Designing a nanobody against holo-ACP synthase

The target is holo-ACP synthase from Mycoplasmatota: MIGIDITKLSRFKNKTDAFLKKVLHPNELVLYNQLNNDEKIKFLATRWVIKEAIFKANNQKSSFSKLNIVKNKLKYWLIDNNEIIDHRFQISTSNDGDFVVAVVYLIDRR

The starting binder is a nanobody, numbered sequentially along its chain: QVQLVESGGGLVQAGGSLRLSCAASGSIASIDYLGWYRQAPGKQRELVAAIISEDKTAYADSVKGRFTLSRDNAKNTVYLQMNSLKPEDTAVYYCNVVEKEAYWGQGTQVTVSS

Predicted starting complex, target first:
């Protein structure tokens, strides 16, 4: 199953605390809060587009705030409820100018 | 695969300090996401402090200004300096590294008495 989503960074300027809590996992909020304004926009937009792509690949309506995405180097990983990497979700992103795109490949839904 | 071993926990009076160490069995120099979590009895594991890029460290609001995360790549070790400890800081502290897998240590107990 494959999901893809694209968004503009500029769409994520000046978001409310309520919006942040709906989109970001509590652990993601800790990281977000330490970023400068430009980094916050990119962080939020990137997490949003990954989670939209996960939803499209998984076709299950999950709360975005329950999805914990971590980045190491240029690779993104979904962390599951057992706090391990959910390797069923392979995540790739790209950005150019004001755009960010995410592709999610779900290897095994069961 | 990376093995992580936490140490430096113990019993300390409120207002005291502890330094936690996390020794890794392999190189951590190329790893951008590493840090410390804690879990109090009956509570969910929560992020305390994490290095999230070469120059960016995040702290939970409850520990900001009191805890300092650092790394020594030559020793493959991550540290958590905990100052002005409070009874609310009582928990098992876990070291975490994310590479191709999420690696966790066994945890070290920190108990802060009033």
């Amino acid at each position: 199953m494959i999901g893809i989503d694209i968004t503009k960074l500029s769409r994520f300027k000046n978001k409310t605390d309520a919006f942040l809590k709906k989109v970001l996992h509590p652990n993601e909020l800790v990281l977000y809060n330490q970023l400068n304004n430009d980094e916050k926009i990119k962080f939020l937009a990137t997490r949003w587009v990954i989670k939209e792509a996960i939803f499209k690949a998984n076709n299950q309506k999950s709360s975005f705030s329950k999805l914990n995405i971590v980045k190491n180097k240029l690779k993104y990983w979904l962390i599951d409820n057992n706090e391990i990497i959910d390797h069923r979700f392979q995540i790739s992103t790209s950005n150019d100018g004001d755009f960010v795109v995410a592709v999610v490949y779900l290897i095994d839904r069961r | 695969q990376v093995q992580l071993v936490e140490s430096g926990g113990g019993l300390v009076q409120a207002g005291g300090s502890l330094r936690l160490s996390c020794a890794a069995s392999g190189s951590i120099a190329s790893i951008d996401y590493l840090g410390w979590y804690r879990q109090a009895p009956g509570k969910q594991r929560e992020l305390v402090a994490a290095i999230i890029s070469e120059d960016k460290t995040a702290y939970a609001d409850s520990v900001k200004g009191r805890f300092t995360l650092s790394r020594d790549n030559a020793k493959n070790t991550v540290y958590l300096q905990m100052n002005s400890l409070k009874p609310e800081d009582t928990a098992v502290y876990y070291c975490n590294v994310v590479e191709k897998e999420a690696y966790w240590g066994q945890g070290t107990q920190v108990t802060v008495s009033s």

All structures and binding effects described here are inferred by computation, and none has been measured.

Round 1. Q: Is the binder's Asp32→Glu variant worth synthesizing if my goal is tighter binding? A: Probably not; predicted binding is about the same. In CDR1, Asp32 makes a backbone hydrogen bond to target Asn72 and rests against target Lys73. Glutamate keeps the charge and these contacts, and adds a hydrogen bond to the Lys73 backbone without evident benefit. The starting design remains the parent sequence, on which the next substitution is made.

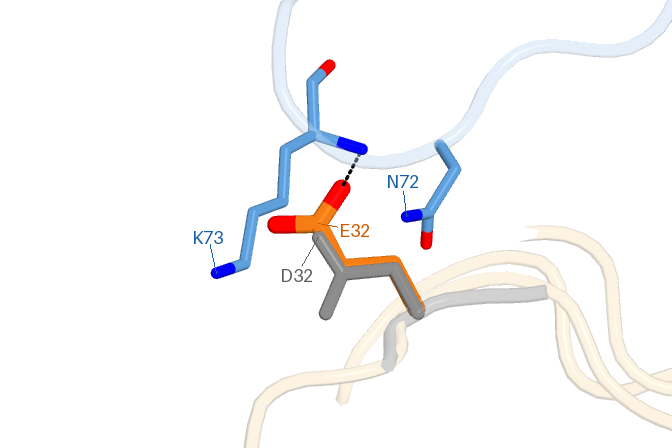
Asp32→Glu beside target Asn72 and Lys73, with the old side chain gray, the new one orange and target residues blue. In every panel, a dashed line is a polar contact in that particular model; the text goes by what most predictions agree on, which may be fewer bonds.

Round 2. Q: What does Ala102→Pro do to complex formation? A: Complex formation is predicted to be disfavored. Ala102 in CDR3 lies against target Ile84, whereas the proline variant cannot be placed reliably on the target. Proline restricts the backbone and removes its amide hydrogen, which may disturb the shape of CDR3. Alanine stays.

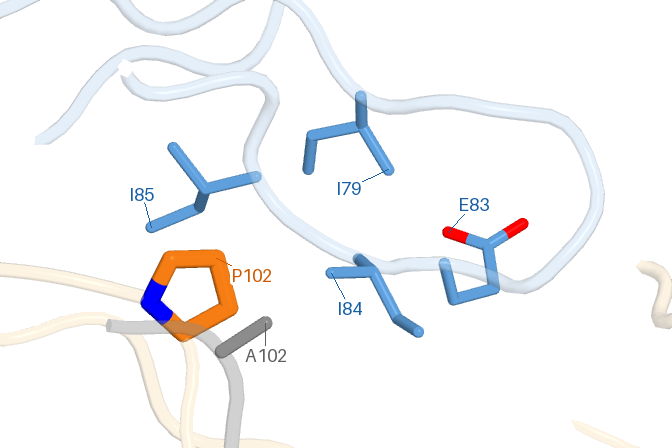
Ala102→Pro with target Ile79, Glu83, Ile84 and Ile85.

Round 3. Q: Can Val98→Tyr be regarded as beneficial for engaging the target? A: Yes, it is predicted to be beneficial. Val98 in CDR3 touches target Val70 and makes a backbone hydrogen bond to target Asn72. Tyrosine keeps both and extends to target Ile79 and Ile85. Covering more of this hydrophobic patch probably explains the gain, even though binder Tyr33 loses its contacts with Val70 and Asn72. The variant becomes the parent sequence.

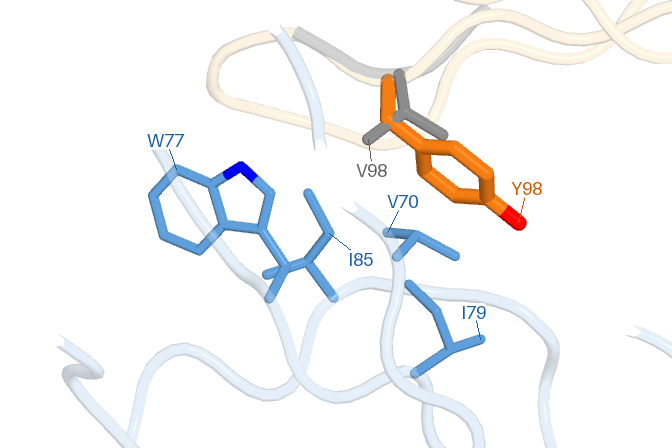
Val98→Tyr with target Val70, Trp77, Ile79 and Ile85.

Round 4. Q: Does Tyr33→Met/Ile52→Met/Thr57→His improve or worsen binding? A: It improves predicted binding. Tyr33 in CDR1 now sits against target Leu31, as does its methionine replacement. In CDR2, Ile52 only grazes Leu31, while Met52 packs against both Leu31 and target Gln34. His57 keeps the backbone hydrogen bond that threonine makes to Gln34. Flexible methionines may fit this helical surface well, but this round alone cannot apportion the credit. All three substitutions are carried forward.

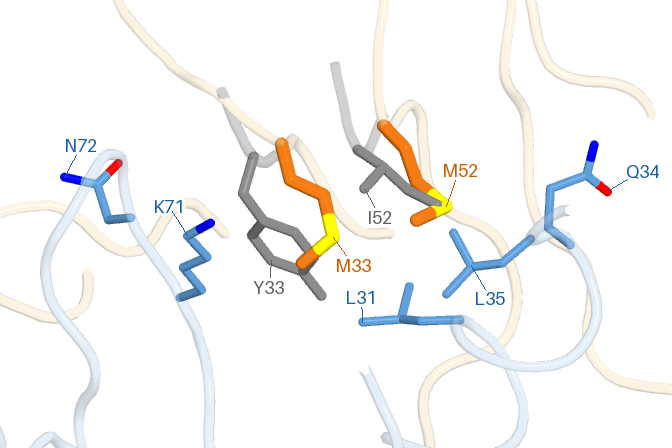
Ile52→Met and Tyr33→Met with target Leu31, Gln34, Leu35, Lys71 and Asn72.

Round 5. Q: Is Met52→Ile an upgrade over the parent sequence? A: No, it is a predicted downgrade. This reversal isolates position 52 and supports a contribution from its methionine. Both side chains contact target Leu31 and Gln34 here, so the contacts do not explain the difference; an unbranched chain may simply settle more comfortably. Met52 is retained.

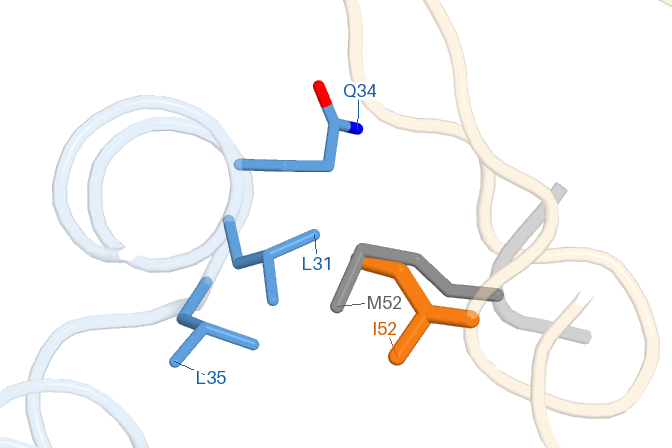
Met52→Ile with target Leu31, Gln34 and Leu35.

Round 6. Q: Would Glu99→Asn be worth making for tighter binding? A: Likely yes, as binding is predicted to improve. Glu99 in CDR3 only brushes target Asn72, Trp77 and Ile85, whereas the shorter, neutral asparagine hydrogen-bonds to Asn72. Binder Asp32 also gains salt bridges to target Lys71 and Lys73 and a backbone hydrogen bond to Asn72. The benefit may therefore come from seating CDR1 and CDR3 together on this stretch. Asn99 joins the parent sequence.

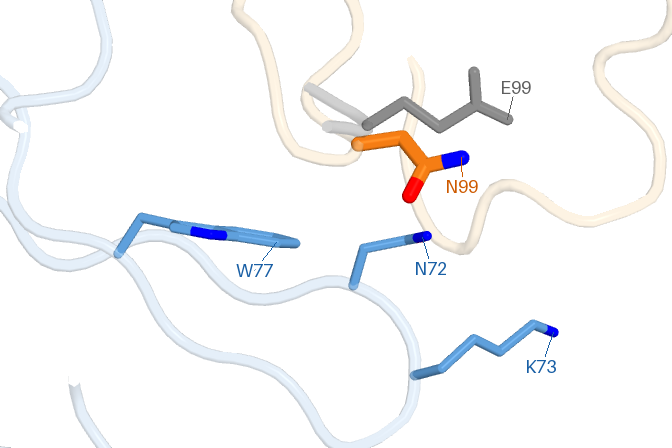
Glu99→Asn with target Asn72, Lys73 and Trp77.

Round 7. Q: How does Met33→Lys affect complex formation? A: Complex formation is predicted to be strongly disfavored. Met33 packs against target Leu31, but with lysine no dependable bound arrangement emerges. A likely reason is that lysine brings a charge to a nonpolar contact, close to the similarly charged target Lys71. Methionine stays.

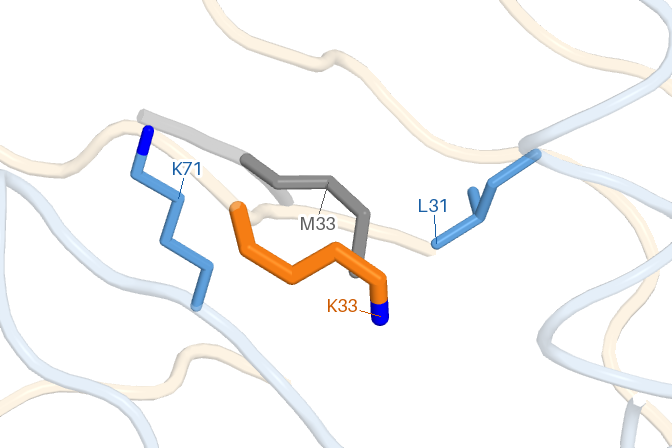
Met33→Lys with target Leu31 and Lys71.

Round 8. Q: Is Glu101→Val beneficial for target engagement? A: No, it is predicted to be detrimental. Glu101 in CDR3 hydrogen-bonds to target His87, which a valine side chain cannot do; valine makes only glancing contact with His87 and Ile85. Binder Asp32 also loses its Lys71 salt bridge and its backbone bond to Asn72. These losses appear to outweigh a new hydrogen bond from binder Tyr98 to the backbone of target Glu83. Glutamate is kept.

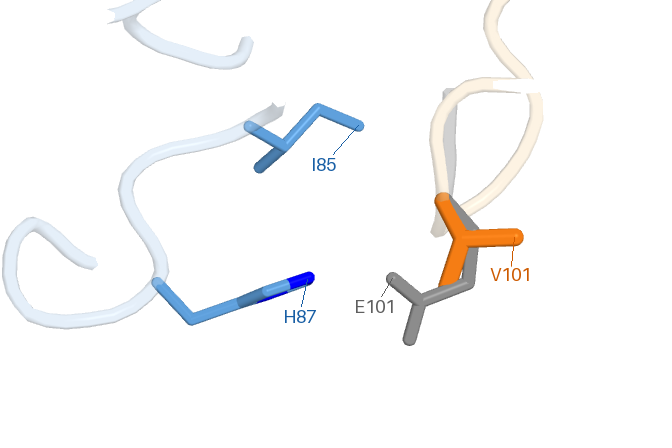
Glu101→Val with target Ile85 and His87.

Round 9. Q: Does Ser30→Met/Ala58→Trp/Tyr98→Ile help or hurt binding? A: It greatly worsens predicted binding. In the parent sequence, Ser30 in CDR1 skims target Asn72 and Lys73, Ala58 in CDR2 nestles against target Val30, Leu31 and Gln34, and Tyr98 covers the hydrophobic patch. The variant has no trustworthy modelled position on the target. Tryptophan may crowd the helix and isoleucine may underfill the patch, but no single substitution can be blamed. None is kept.

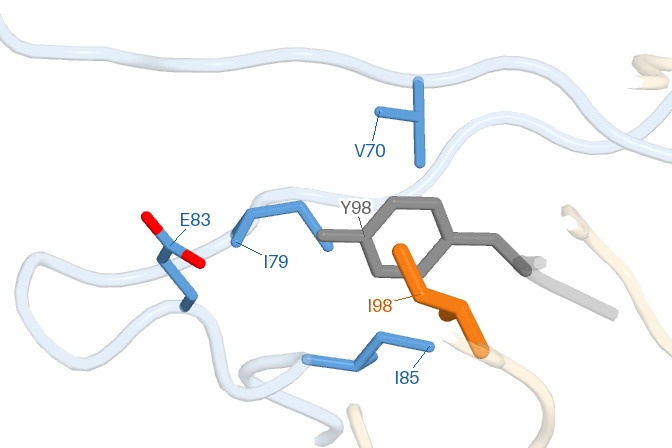
Tyr98→Ile with target Val70, Ile79, Glu83 and Ile85.

Round 10. Q: Is Ser30→Gly an upgrade on the parent sequence? A: No, it is predicted to be a step down. Serine and glycine both have only marginal contact with target Asn72 and Lys73. Nearby, however, binder Asp32 loses its salt bridges to Lys71 and Lys73 and its backbone bond to Asn72. Glycine may loosen CDR1 enough to unseat that neighbor. Serine remains.

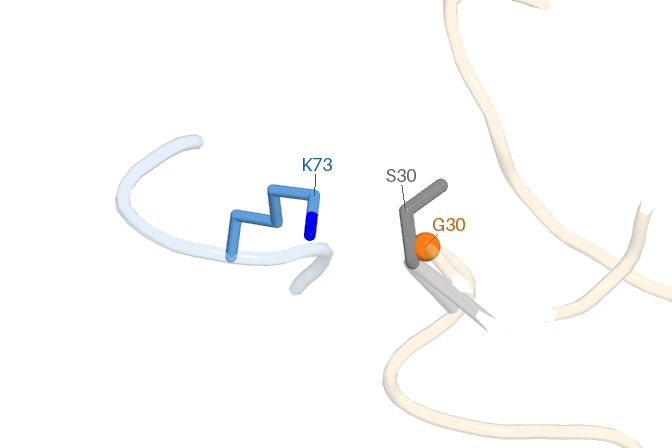
Ser30→Gly with target Lys73.

Round 11. Q: Is Ile31→Met/Met33→Pro/Lys100→Asp worth synthesizing for tighter binding? A: No, it is expected to bind worse. Ile31 in CDR1 lightly touches target Asn72, while methionine finds no lasting contact. Pro33 gives up the packing on target Leu31 and merely grazes Lys71. In CDR3, Asp100 keeps the backbone bond to target His87 and adds a salt bridge to target Lys75. Binder Tyr98 gains a backbone bond to Asn72, but Asp32 loses its Lys71 salt bridge, Asn72 packing and bond to the Lys73 backbone. Disruption of CDR1 may outweigh the gains, though the individual effects are unresolved. The parent sequence stands.

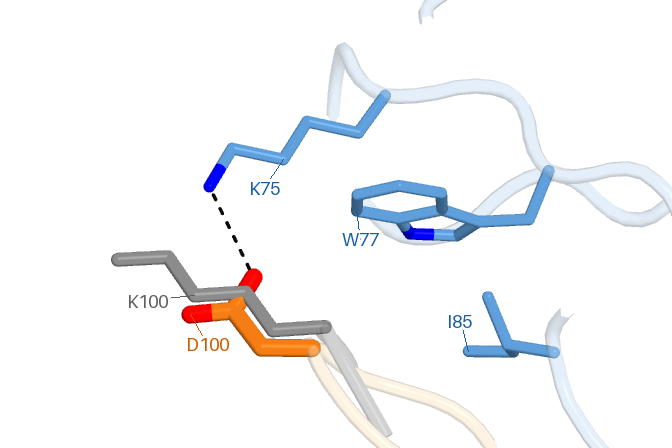
Lys100→Asp with target Lys75, Trp77 and Ile85.

Round 12. Q: What is the effect of Asp32→Gly/Tyr98→Leu/Lys100→Gly on complex formation? A: Complex formation is predicted to suffer greatly. Gly32 loses aspartate's salt bridges and hydrogen bonds with target Lys71, Asn72 and Lys73. Leu98 still touches target Val70 and Ile85, and packs and bonds with Asn72, but no longer reaches Ile79. Gly100 loses the backbone bond to target His87. Weakening several anchors while making both loops more flexible could explain the large drop, although their shares are unknown. All three are discarded.

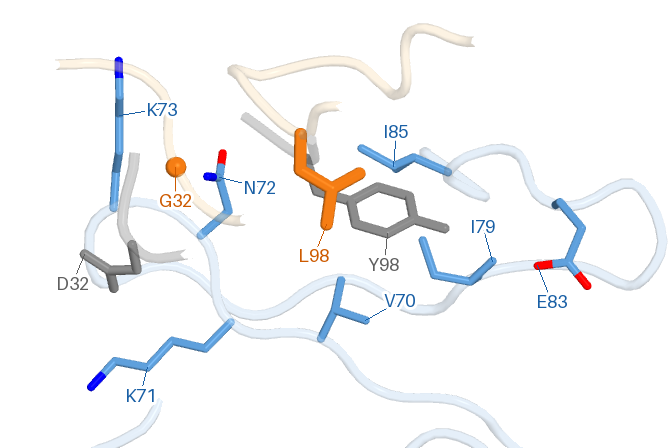
Tyr98→Leu and Asp32→Gly with target Val70, Lys71, Asn72, Lys73, Ile79, Glu83 and Ile85.

Round 13. Q: Can Lys56→Arg be considered beneficial for engaging the target? A: No, it is predicted to be inconsequential. Lys56 in CDR2 forms a salt bridge with target Glu39, and arginine does the same. Binder Ala58 loses its contact with target Leu31 at no apparent cost. Either positive side chain seems to serve, and lysine stays.

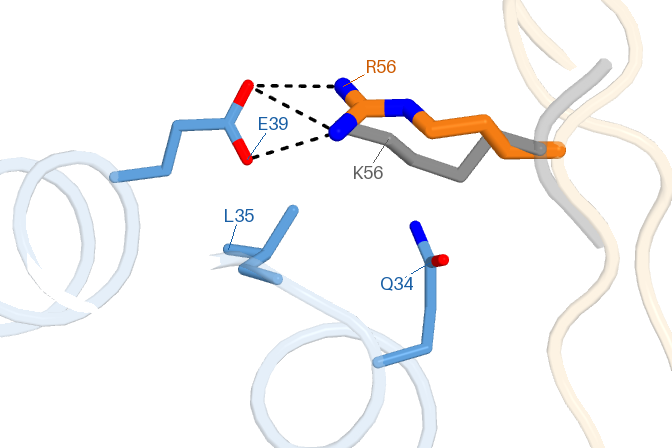
Lys56→Arg with target Gln34, Leu35 and Glu39.

Round 14. Q: Does Asp32→Ser improve or worsen binding? A: It worsens predicted binding. Aspartate's network with target Lys71, Asn72 and Lys73 shrinks to hydrogen bonding with Asn72, since neutral serine cannot form salt bridges. Binder Tyr98 gains a backbone bond to Asn72, apparently too little to compensate. Aspartate is retained.

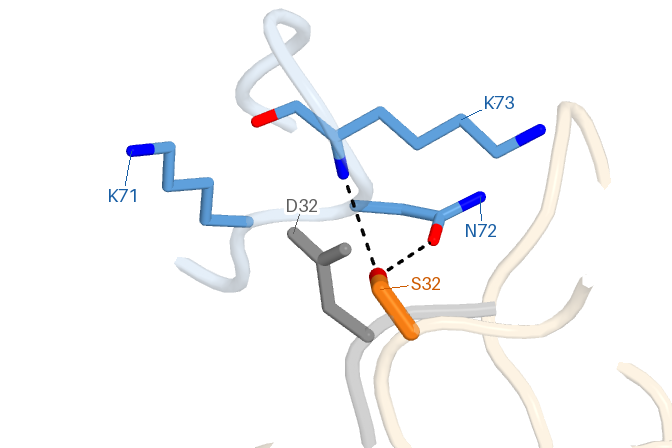
Asp32→Ser with target Lys71, Asn72 and Lys73.

Round 15. Q: Is Asp32→Glu an upgrade over the current parent sequence? A: No, it is a predicted downgrade. Glutamate keeps the packing on target Asn72 and the bond to the Lys73 backbone, but loses the salt bridges, the Lys73 packing and the backbone bond to Asn72. The same substitution is neutral in round 1, where Asp32 has no salt bridges to lose. Once that network forms, side-chain length seems to matter as well as charge. Asp32 stays.

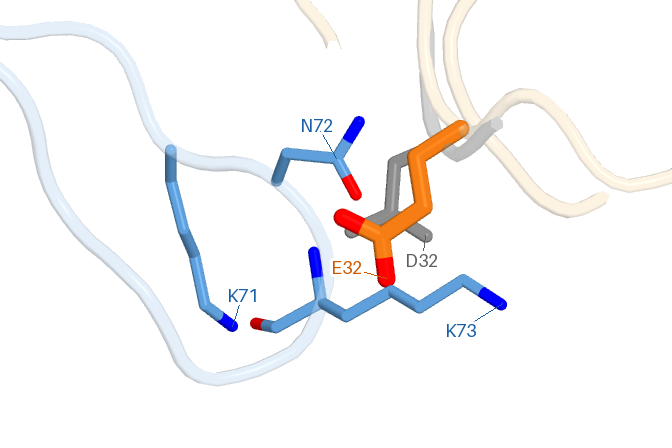
Asp32→Glu with target Lys71, Asn72 and Lys73.

Round 16. Q: Is Tyr59→Leu worth making if I want tighter binding? A: No, it is expected to bind worse. Either residue at this CDR2 position scarcely meets target Val30, so local contacts do not explain the result. Elsewhere, binder Asp32 loses its Lys71 salt bridge and backbone bond to Asn72, while Tyr98 gains a backbone bond to Asn72. Tyr59 may support the binding geometry indirectly, and it is kept.

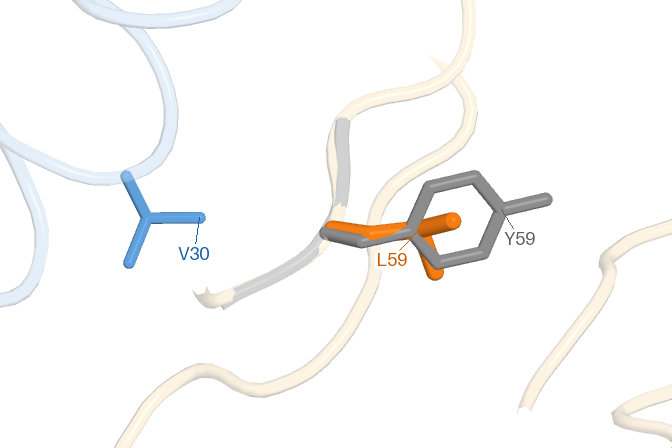
Tyr59→Leu with target Val30.

Round 17. Q: How does Glu101→His affect complex formation? A: Complex formation is predicted to be disfavored. Histidine loses glutamate's hydrogen bond to target His87 and only brushes His87 and Ile85. As with valine, binder Asp32 also loses its Lys71 salt bridge and backbone bond to Asn72. Polarity alone seems insufficient here; glutamate's reach and carboxylate probably suit His87 better. The parent sequence is unchanged.

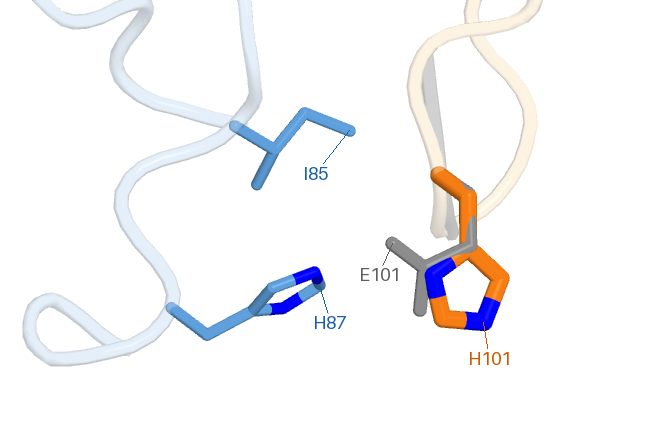
Glu101→His with target Ile85 and His87.

The best design overall comes from round 6 and carries Tyr33→Met/Ile52→Met/Thr57→His/Val98→Tyr/Glu99→Asn. It is predicted to bind far better than the starting design, with a confidently modelled interface.

Its sequence is: QVQLVESGGGLVQAGGSLRLSCAASGSIASIDMLGWYRQAPGKQRELVAAIMSEDKHAYADSVKGRFTLSRDNAKNTVYLQMNSLKPEDTAVYYCNVYNKEAYWGQGTQVTVSS

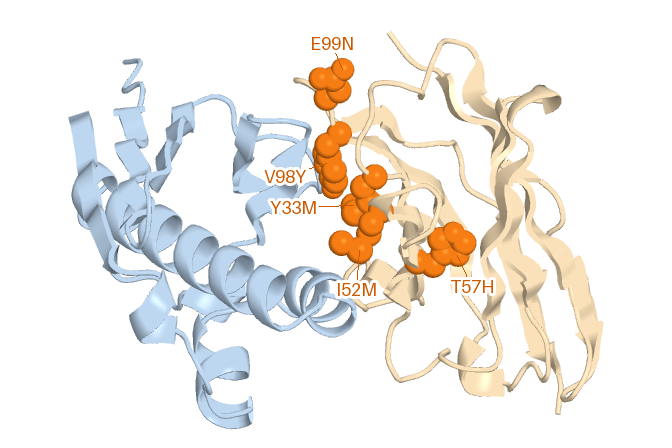
The final complex, with the target pale blue, the binder pale orange and side chains that differ from the start as orange spheres.

For this target, the predictions favor nonpolar coverage of two surfaces. A large aromatic side chain, tyrosine at binder position 98, spans target Val70, Ile79 and Ile85. On the helix, binder Met33 and Met52 meet target Leu31, while the small Ala58 fits against Val30, Leu31 and Gln34. Framework Leu47 adds contacts with target Asn27, Val30 and Leu31.

Around these surfaces, the predictions favor closely matched polar groups: aspartate at binder position 32 for target Lys71 and Lys73, asparagine at 99 for Asn72, glutamate at 101 for His87, and lysine or arginine at 56 for Glu39. The binder's Lys100 backbone also bonds to His87, Ala102 rests on target Ile84, and framework Arg45 and Trp104 contact target Glu83.

The predictions argue against lysine at binder position 33, isoleucine at 52, proline at 102, valine or histidine at 101, and lengthening or neutralizing Asp32 once its salt bridges form. They also favor keeping Ser30 and Tyr59, which hardly touch the target but whose replacement weakens the modelled network around Asp32.